User: The target is shikimate kinase from a marine sediment metagenome: MVISAFCGTGKSYLCEQSFDLKYIEFECWKYDQSEFPSNYVTDVLSRIGEVDIIFVSTNPMSLNLLIKSGVKVILIYPELQLKDEYLSRYINRCSSYDFIKTLSTYWEIWIRESMANKSCQHVVLTQGQYISDVLSQFIKESK

The starting minibinder is: QSLEEIEEEFAELYEEYIKTGDMENFSKKYKELMKELKKLSEENEEAKRFLKAFNAMQGGSSQ

Predicted starting complex, target first:
């Protein structure tokens, strides 16, 4: 399965809780931006079926091209009201001031961007939830 | 162009995309803004830190 997950939703914890879970994460900033998103999407497509979970960027350009390429993407993001809970998550894992400031600045607009997506299945996390709390059934079905 | 102006333009770009769904317009403006931010980051430490943070959140990394 291919998952686009908002930061702080617990990807590392999911992998710790699931025996033999194989995953790959594709970070958009590691790609030559003059060829982005085509270079990124090409690599993602080449690895589909090799692992249980592929984590992809939330960047709208790569997400749009993945969808147009026929990839089923699951969007995972928190409820808009959970800003303080997520800020606490970042502080507790010792995120930098600049990371927390940037997230605080764009929190609303980035969540609303995910909410506006009409092309993906949405999984909205409520208070206290991580990816692991909502995806156990999808992991079983994808095998 | 100042970092504050670049930050405001990114926010406006996302709002426009939410309202229109126009990926061609989003892609063009996003690349222009990112190019300006990268140029500013070569001479401005605050812009360099913002660029790093912005990229980290685009990846959704919890590493």
């Amino acid at each position: 399965m291919v998952i686009s997950a908002f930061c702080g939703t617990g990807k590392s914890y999911l992998c710790e809780q699931s025996f033999d879970l194989k995953y790959i994460e594709f970070e958009c900033w590691k790609y030559d931006q003059s060829e982005f998103p085509s270079n990124y999407v090409t690599d993602v497509l080449s690895r589909i079926g090799e692992v249980d979970i592929i984590f992809v960027s939330t960047n709208p350009m790569s997400l749009n091209l993945l969808i147009k390429s026929g990839v089923k993407v699951i969007l995972i993001y928190p409820e808009l009201q959970l800003k303080d809970e997520y800020l606490s998550r970042y502080i507790n894992r010792c995120s930098s001031y600049d990371f927390i400031k940037t997230l605080s600045t764009y929190w609303e607009i980035w969540i609303r961007e995910s909410m506006a997506n009409k092309s993906c299945q949405h999984v909205v996390l409520t208070q206290g939830q991580y990816i692991s709390d909502v995806l156990s059934q999808f992991i079983k079905e994808s095998k | 162009q100042s970092l504050e102006e670049i930050e405001e333009e990114f926010a406006e770009l996302y709002e426009e995309y939410i309202k229109t769904g126009d990926m061609e317009n989003f892609s063009k403006k996003y690349k222009e803004l990112m190019k300006e931010l990268k140029k500013l980051s070569e001479e401005n430490e605050e812009a360099k830190r913002f660029l790093k943070a912005f990229n980290a959140m685009q990846g959704g990394s919890s590493q």

Model: All structures and binding effects here come from computation, not measurement.

User: Does the variant with Y to H at position 17 and F to R at position 54 lose affinity?

Model: Yes, predicted affinity is lost. H17 hydrogen-bonds to the target's E113 but gives up tyrosine's packing against P60. R54 only grazes the target's W110, whereas phenylalanine rests against both Y106 and W110. Either loss could matter.

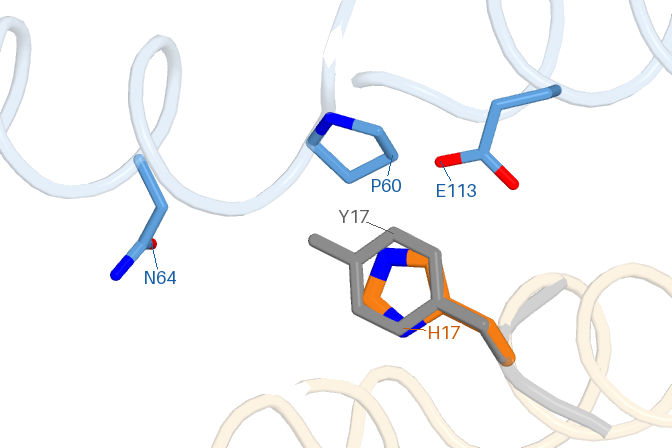
Y to H at position 17, old side chain gray and new orange, with target P60, N64 and E113 in blue. Only one of the repeated predictions is pictured each time, with dashes for its possible hydrogen bonds; the text follows the consensus of the predictions, so the two can differ.

User: Rank S to F at position 27 plus Q to N at position 58 against the parent sequence.

Model: The parent sequence is predicted to bind far more strongly. F27 adds contact with target P37, but binder M23 loses target M61, and N58 lacks glutamine's backbone-to-backbone hydrogen bond with target T58.

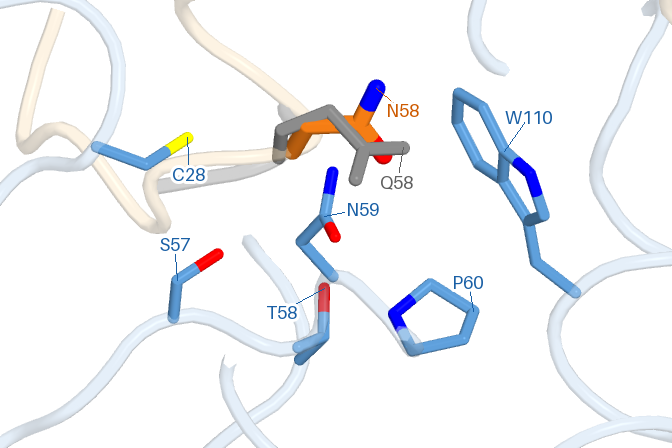
Q to N at position 58, near target S57, T58 and N59.

User: How do M to Y at position 23 and E to Q at position 46 affect the bound state?

Model: The modelled bound state is destabilised. Y23 hydrogen-bonds to the target's M61 backbone but leaves P60, while neutral Q46 forfeits a salt bridge to target K101.

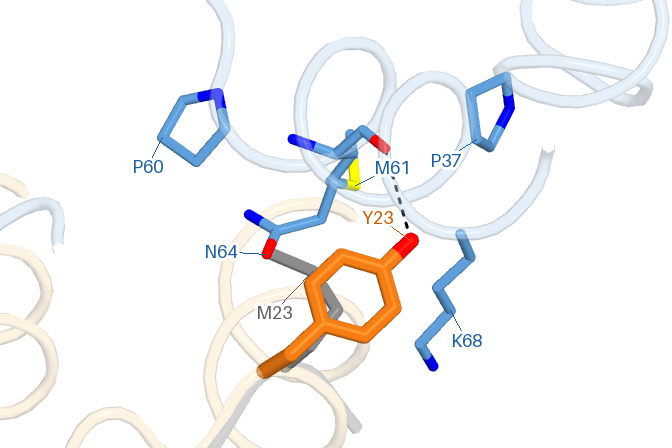
M to Y at position 23, beside target P60, M61 and N64.

User: What do E to D at position 15 and N to E at position 55 do to affinity?

Model: Nothing meaningful; predicted affinity holds steady, and the parent sequence stays. The shorter D15 keeps target I109 but drops the salt bridge to R112, suggesting that bridge is dispensable. E55, like asparagine, lies against target W29.

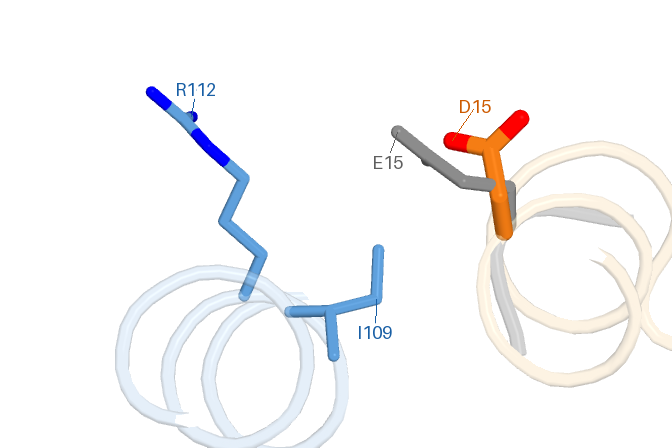
E to D at position 15, with target I109 and R112.

User: What happens to binding with K to H at position 31 and N to Q at position 55?

Model: It is predicted to improve, so both replacements enter the parent sequence. H31 keeps the hydrogen bond to the target's F36 backbone and adds packing against M61. Q55 stays on target W29, and binder A53 gains target F99. The extra packing may help.

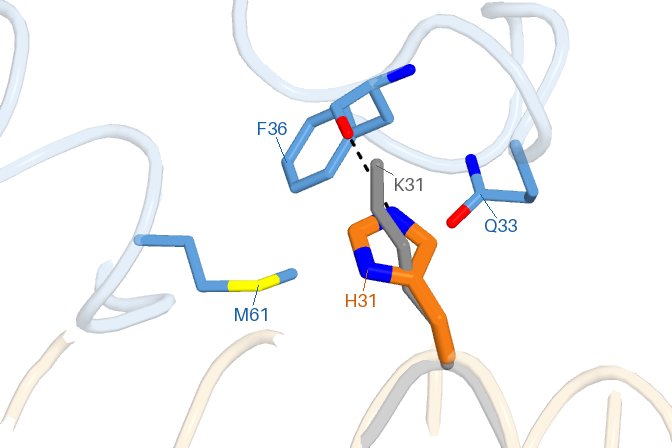
K to H at position 31, with target Q33, F36 and M61.

User: If we swap in A to I at position 11 and M to A at position 57, does the binder hold on differently?

Model: Yes, it is expected to hold on better, and both replacements carry forward. I11 settles against target Y106, which alanine hardly reaches. A57 keeps target W110 but gives up C7, Y90, F99, T102 and L103, while binder Q58 gains W110. Isoleucine may outweigh those losses, or alanine may let the helix sit better.

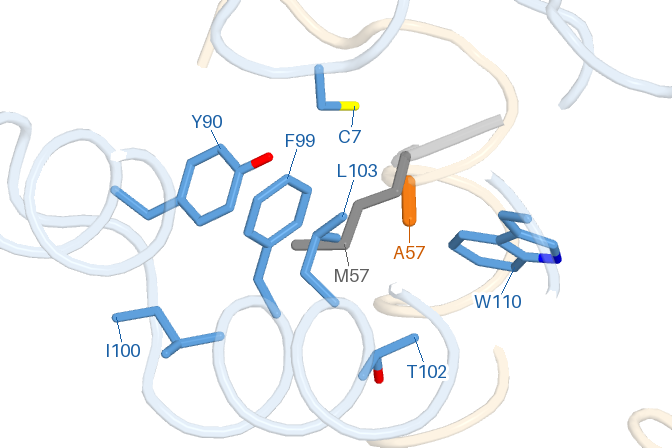
M to A at position 57, facing target C7, F99, L103 and W110.

User: Does the variant with F to T at position 26 and A to V at position 57 lose affinity?

Model: Yes, computed affinity falls. V57 adds target C7, F99 and L103, but T26 surrenders most of phenylalanine's contact with target P60 and M61. Binder E7 and F10 also lose target Y106, so the fit may shift more widely.

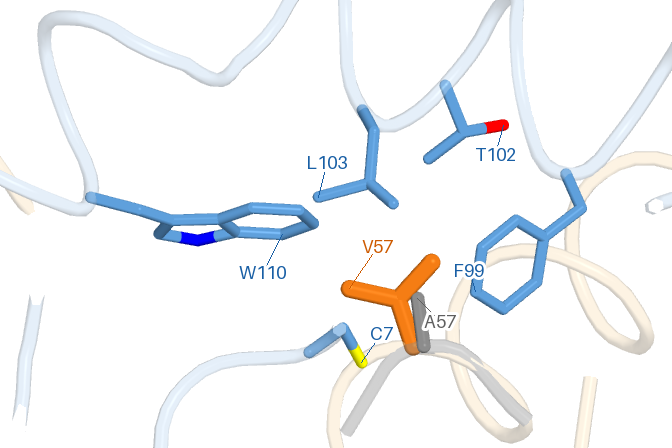
A to V at position 57, among target C7, F99, L103 and W110.

User: Which binds more strongly, the parent sequence or I to S at position 18 with Q to K at position 55?

Model: The parent sequence, by a large predicted margin. Small, polar S18 loses isoleucine's hold on target I109, R112 and E113. K55 still meets target W29, making position 18 the likelier cause.

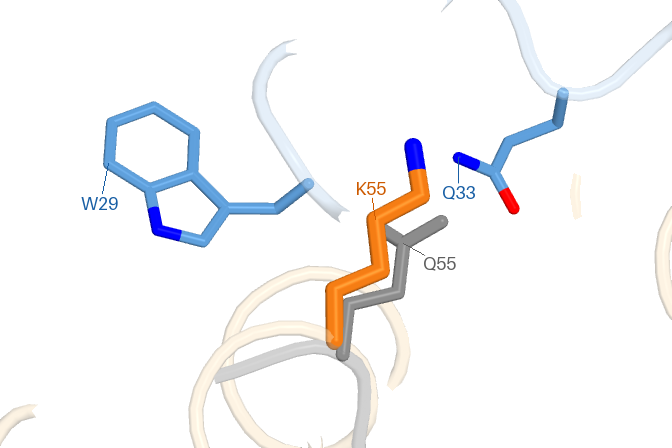
Q to K at position 55, near target W29 and Q33.

User: How would you characterise the bound state with Y to F at position 14 and S to D at position 27?

Model: It is greatly destabilised in the prediction. Lacking the hydroxyl, F14 loses target P60 and E113, though it gains Y106. D27 remains against target M61, where a charge may be costly, and binder H31 loses its hydrogen bond to target F36.

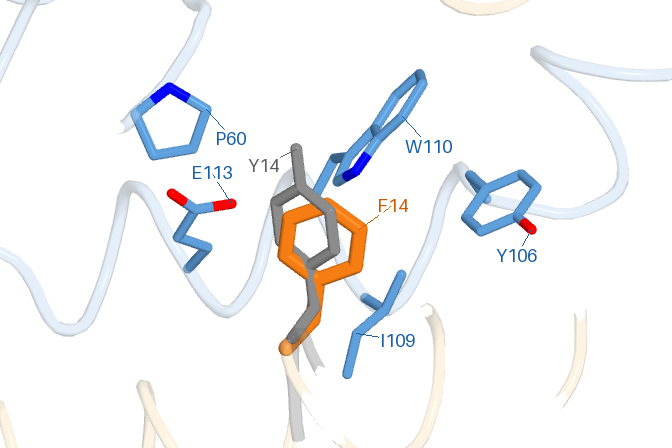
Y to F at position 14, with target P60, Y106, W110 and E113.

User: What do M to Q at position 23 and S to W at position 27 do to affinity?

Model: They lower predicted affinity. Q23 trades packing against target P60 and M61 for a hydrogen bond to K68. W27 reaches target P37, but apparently cannot offset the lost nonpolar contact, or is itself too bulky.

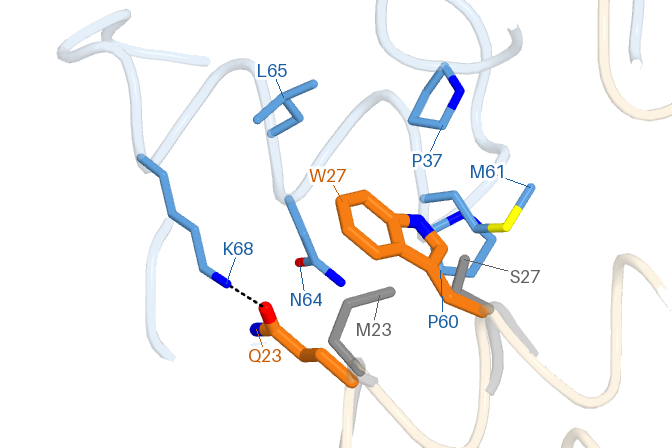
M to Q at position 23 and S to W at position 27, with target P37, P60, M61 and K68.

User: What happens if we go with A to M at position 53 and F to W at position 54?

Model: Predicted binding is roughly unchanged, so neither is kept. M53 extends from target D98 to F99 and T102, and W54 preserves contact with target Y106 and W110. Binder Q58 loses target W110, perhaps cancelling any gain.

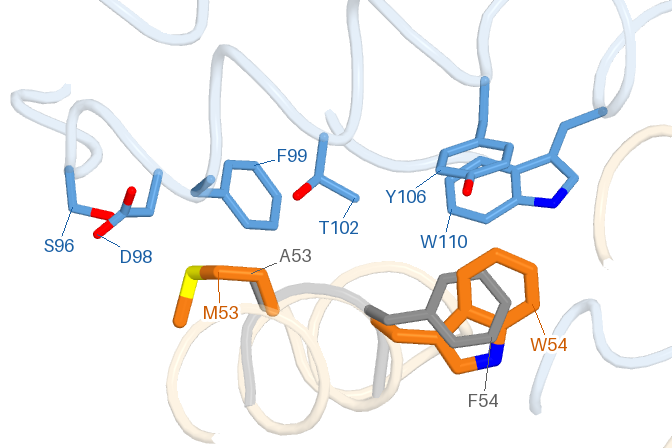
A to M at position 53 and F to W at position 54, with target D98, F99, Y106 and W110.

User: With Y to T at position 17 and A to N at position 57, does the binder's grip change?

Model: Yes, its modelled grip weakens sharply. T17 loses target P60 and E113. N57 hydrogen-bonds to the target's F99 backbone, but places a polar amide among hydrophobic F99, L103 and W110, which may add to the cost.

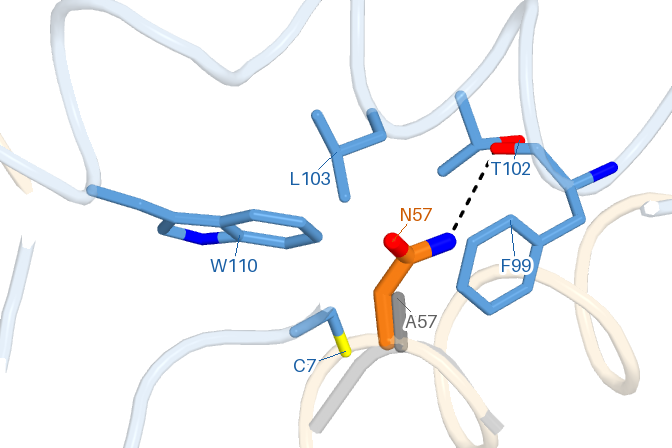
A to N at position 57, beside target F99, L103 and W110.

User: Does the variant with E to L at position 7 and S to E at position 62 lose affinity?

Model: No, predicted affinity is preserved, and the parent sequence stands. Position 7 bonds to target Y106 through its own backbone, which leucine also supplies. E62 gains a hydrogen bond to target S95 without evident benefit.

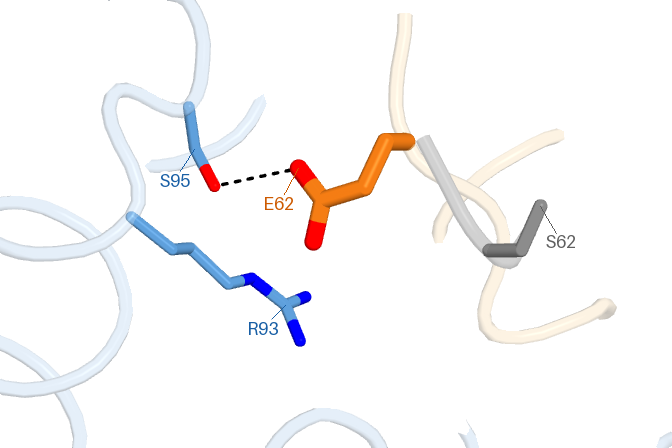
S to E at position 62, with the old binder overlaid on the new pose, near target R93 and S95.

User: Rank Y to V at position 17 plus F to M at position 54 against the parent sequence.

Model: The parent sequence is predicted to be stronger. M54 retains target Y106 and W110 and adds T102, but V17 leaves target P60 and only brushes E113. The missing tyrosine ring is again a plausible cause.

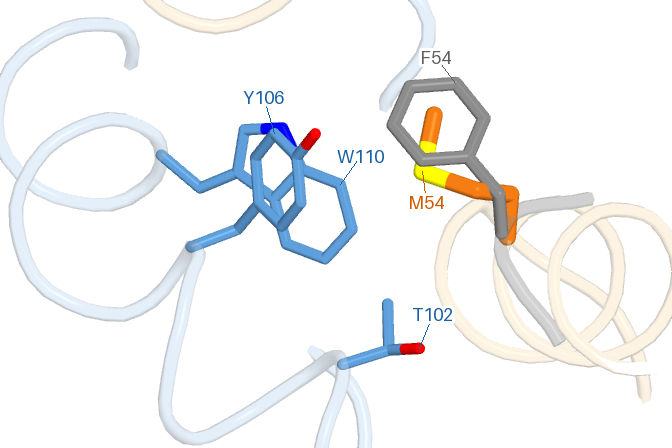
F to M at position 54, with target T102, Y106 and W110.

User: What is the impact of H to R at position 31 and S to K at position 61?

Model: The computed bound state is about as stable, so neither is adopted. R31 keeps the bond to target F36 but loses Q33 and M61. K61 gains firmer contact with target E27, possibly compensating.

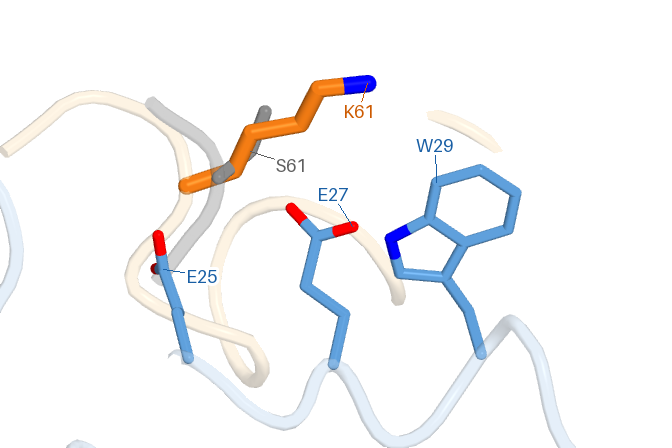
S to K at position 61, near target E25, E27 and W29.

User: What do E to Q at position 7 and H to K at position 31 do to affinity?

Model: Expected affinity holds steady, leaving the parent sequence in place. Q7 keeps its backbone bond to target Y106. K31 retains target F36 while losing Q33 and M61, which cautions against crediting histidine alone for the earlier gain.

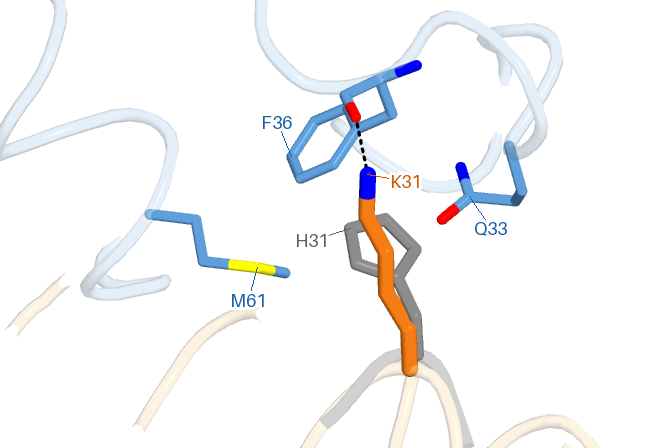
H to K at position 31, with target Q33, F36 and M61.

User: Which design is best overall?

Model: The one carrying I11, H31, Q55 and A57, predicted to bind far better than the start: QSLEEIEEEFIELYEEYIKTGDMENFSKKYHELMKELKKLSEENEEAKRFLKAFQAAQGGSSQ

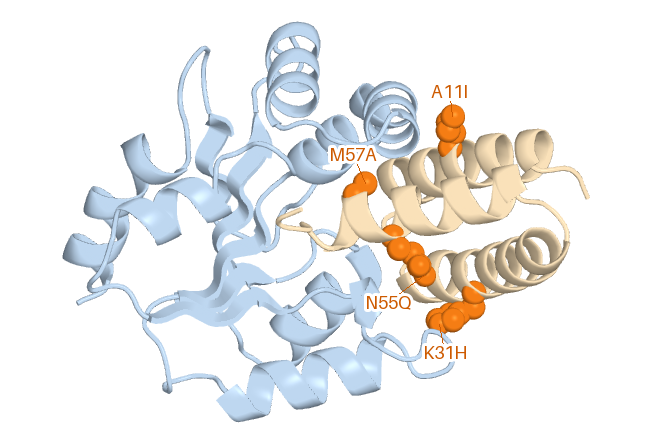
The final complex, target pale blue and binder pale orange, with side chains changed from the start as orange spheres.

User: What does this target want from a binder?

Model: Replacements come in pairs, so individual roles are inferred. The predictions favor aromatic Y14 and Y17 against the target's P60 and E113, branched I11 and I18 along its helix from Y106 to E113, and nonpolar M23 and F26 over its P60 and M61. They also favor a large hydrophobic residue at binder position 54 and small A57 beside target W110, with Q58 bonding to target S57 and T58.

Binder positions 7, 15, 31, 61 and 62 appear tolerant. The predictions argue against bulk or charge at position 27, shrinking positions 17, 18 or 26, and trading hydrophobic packing for an isolated hydrogen bond.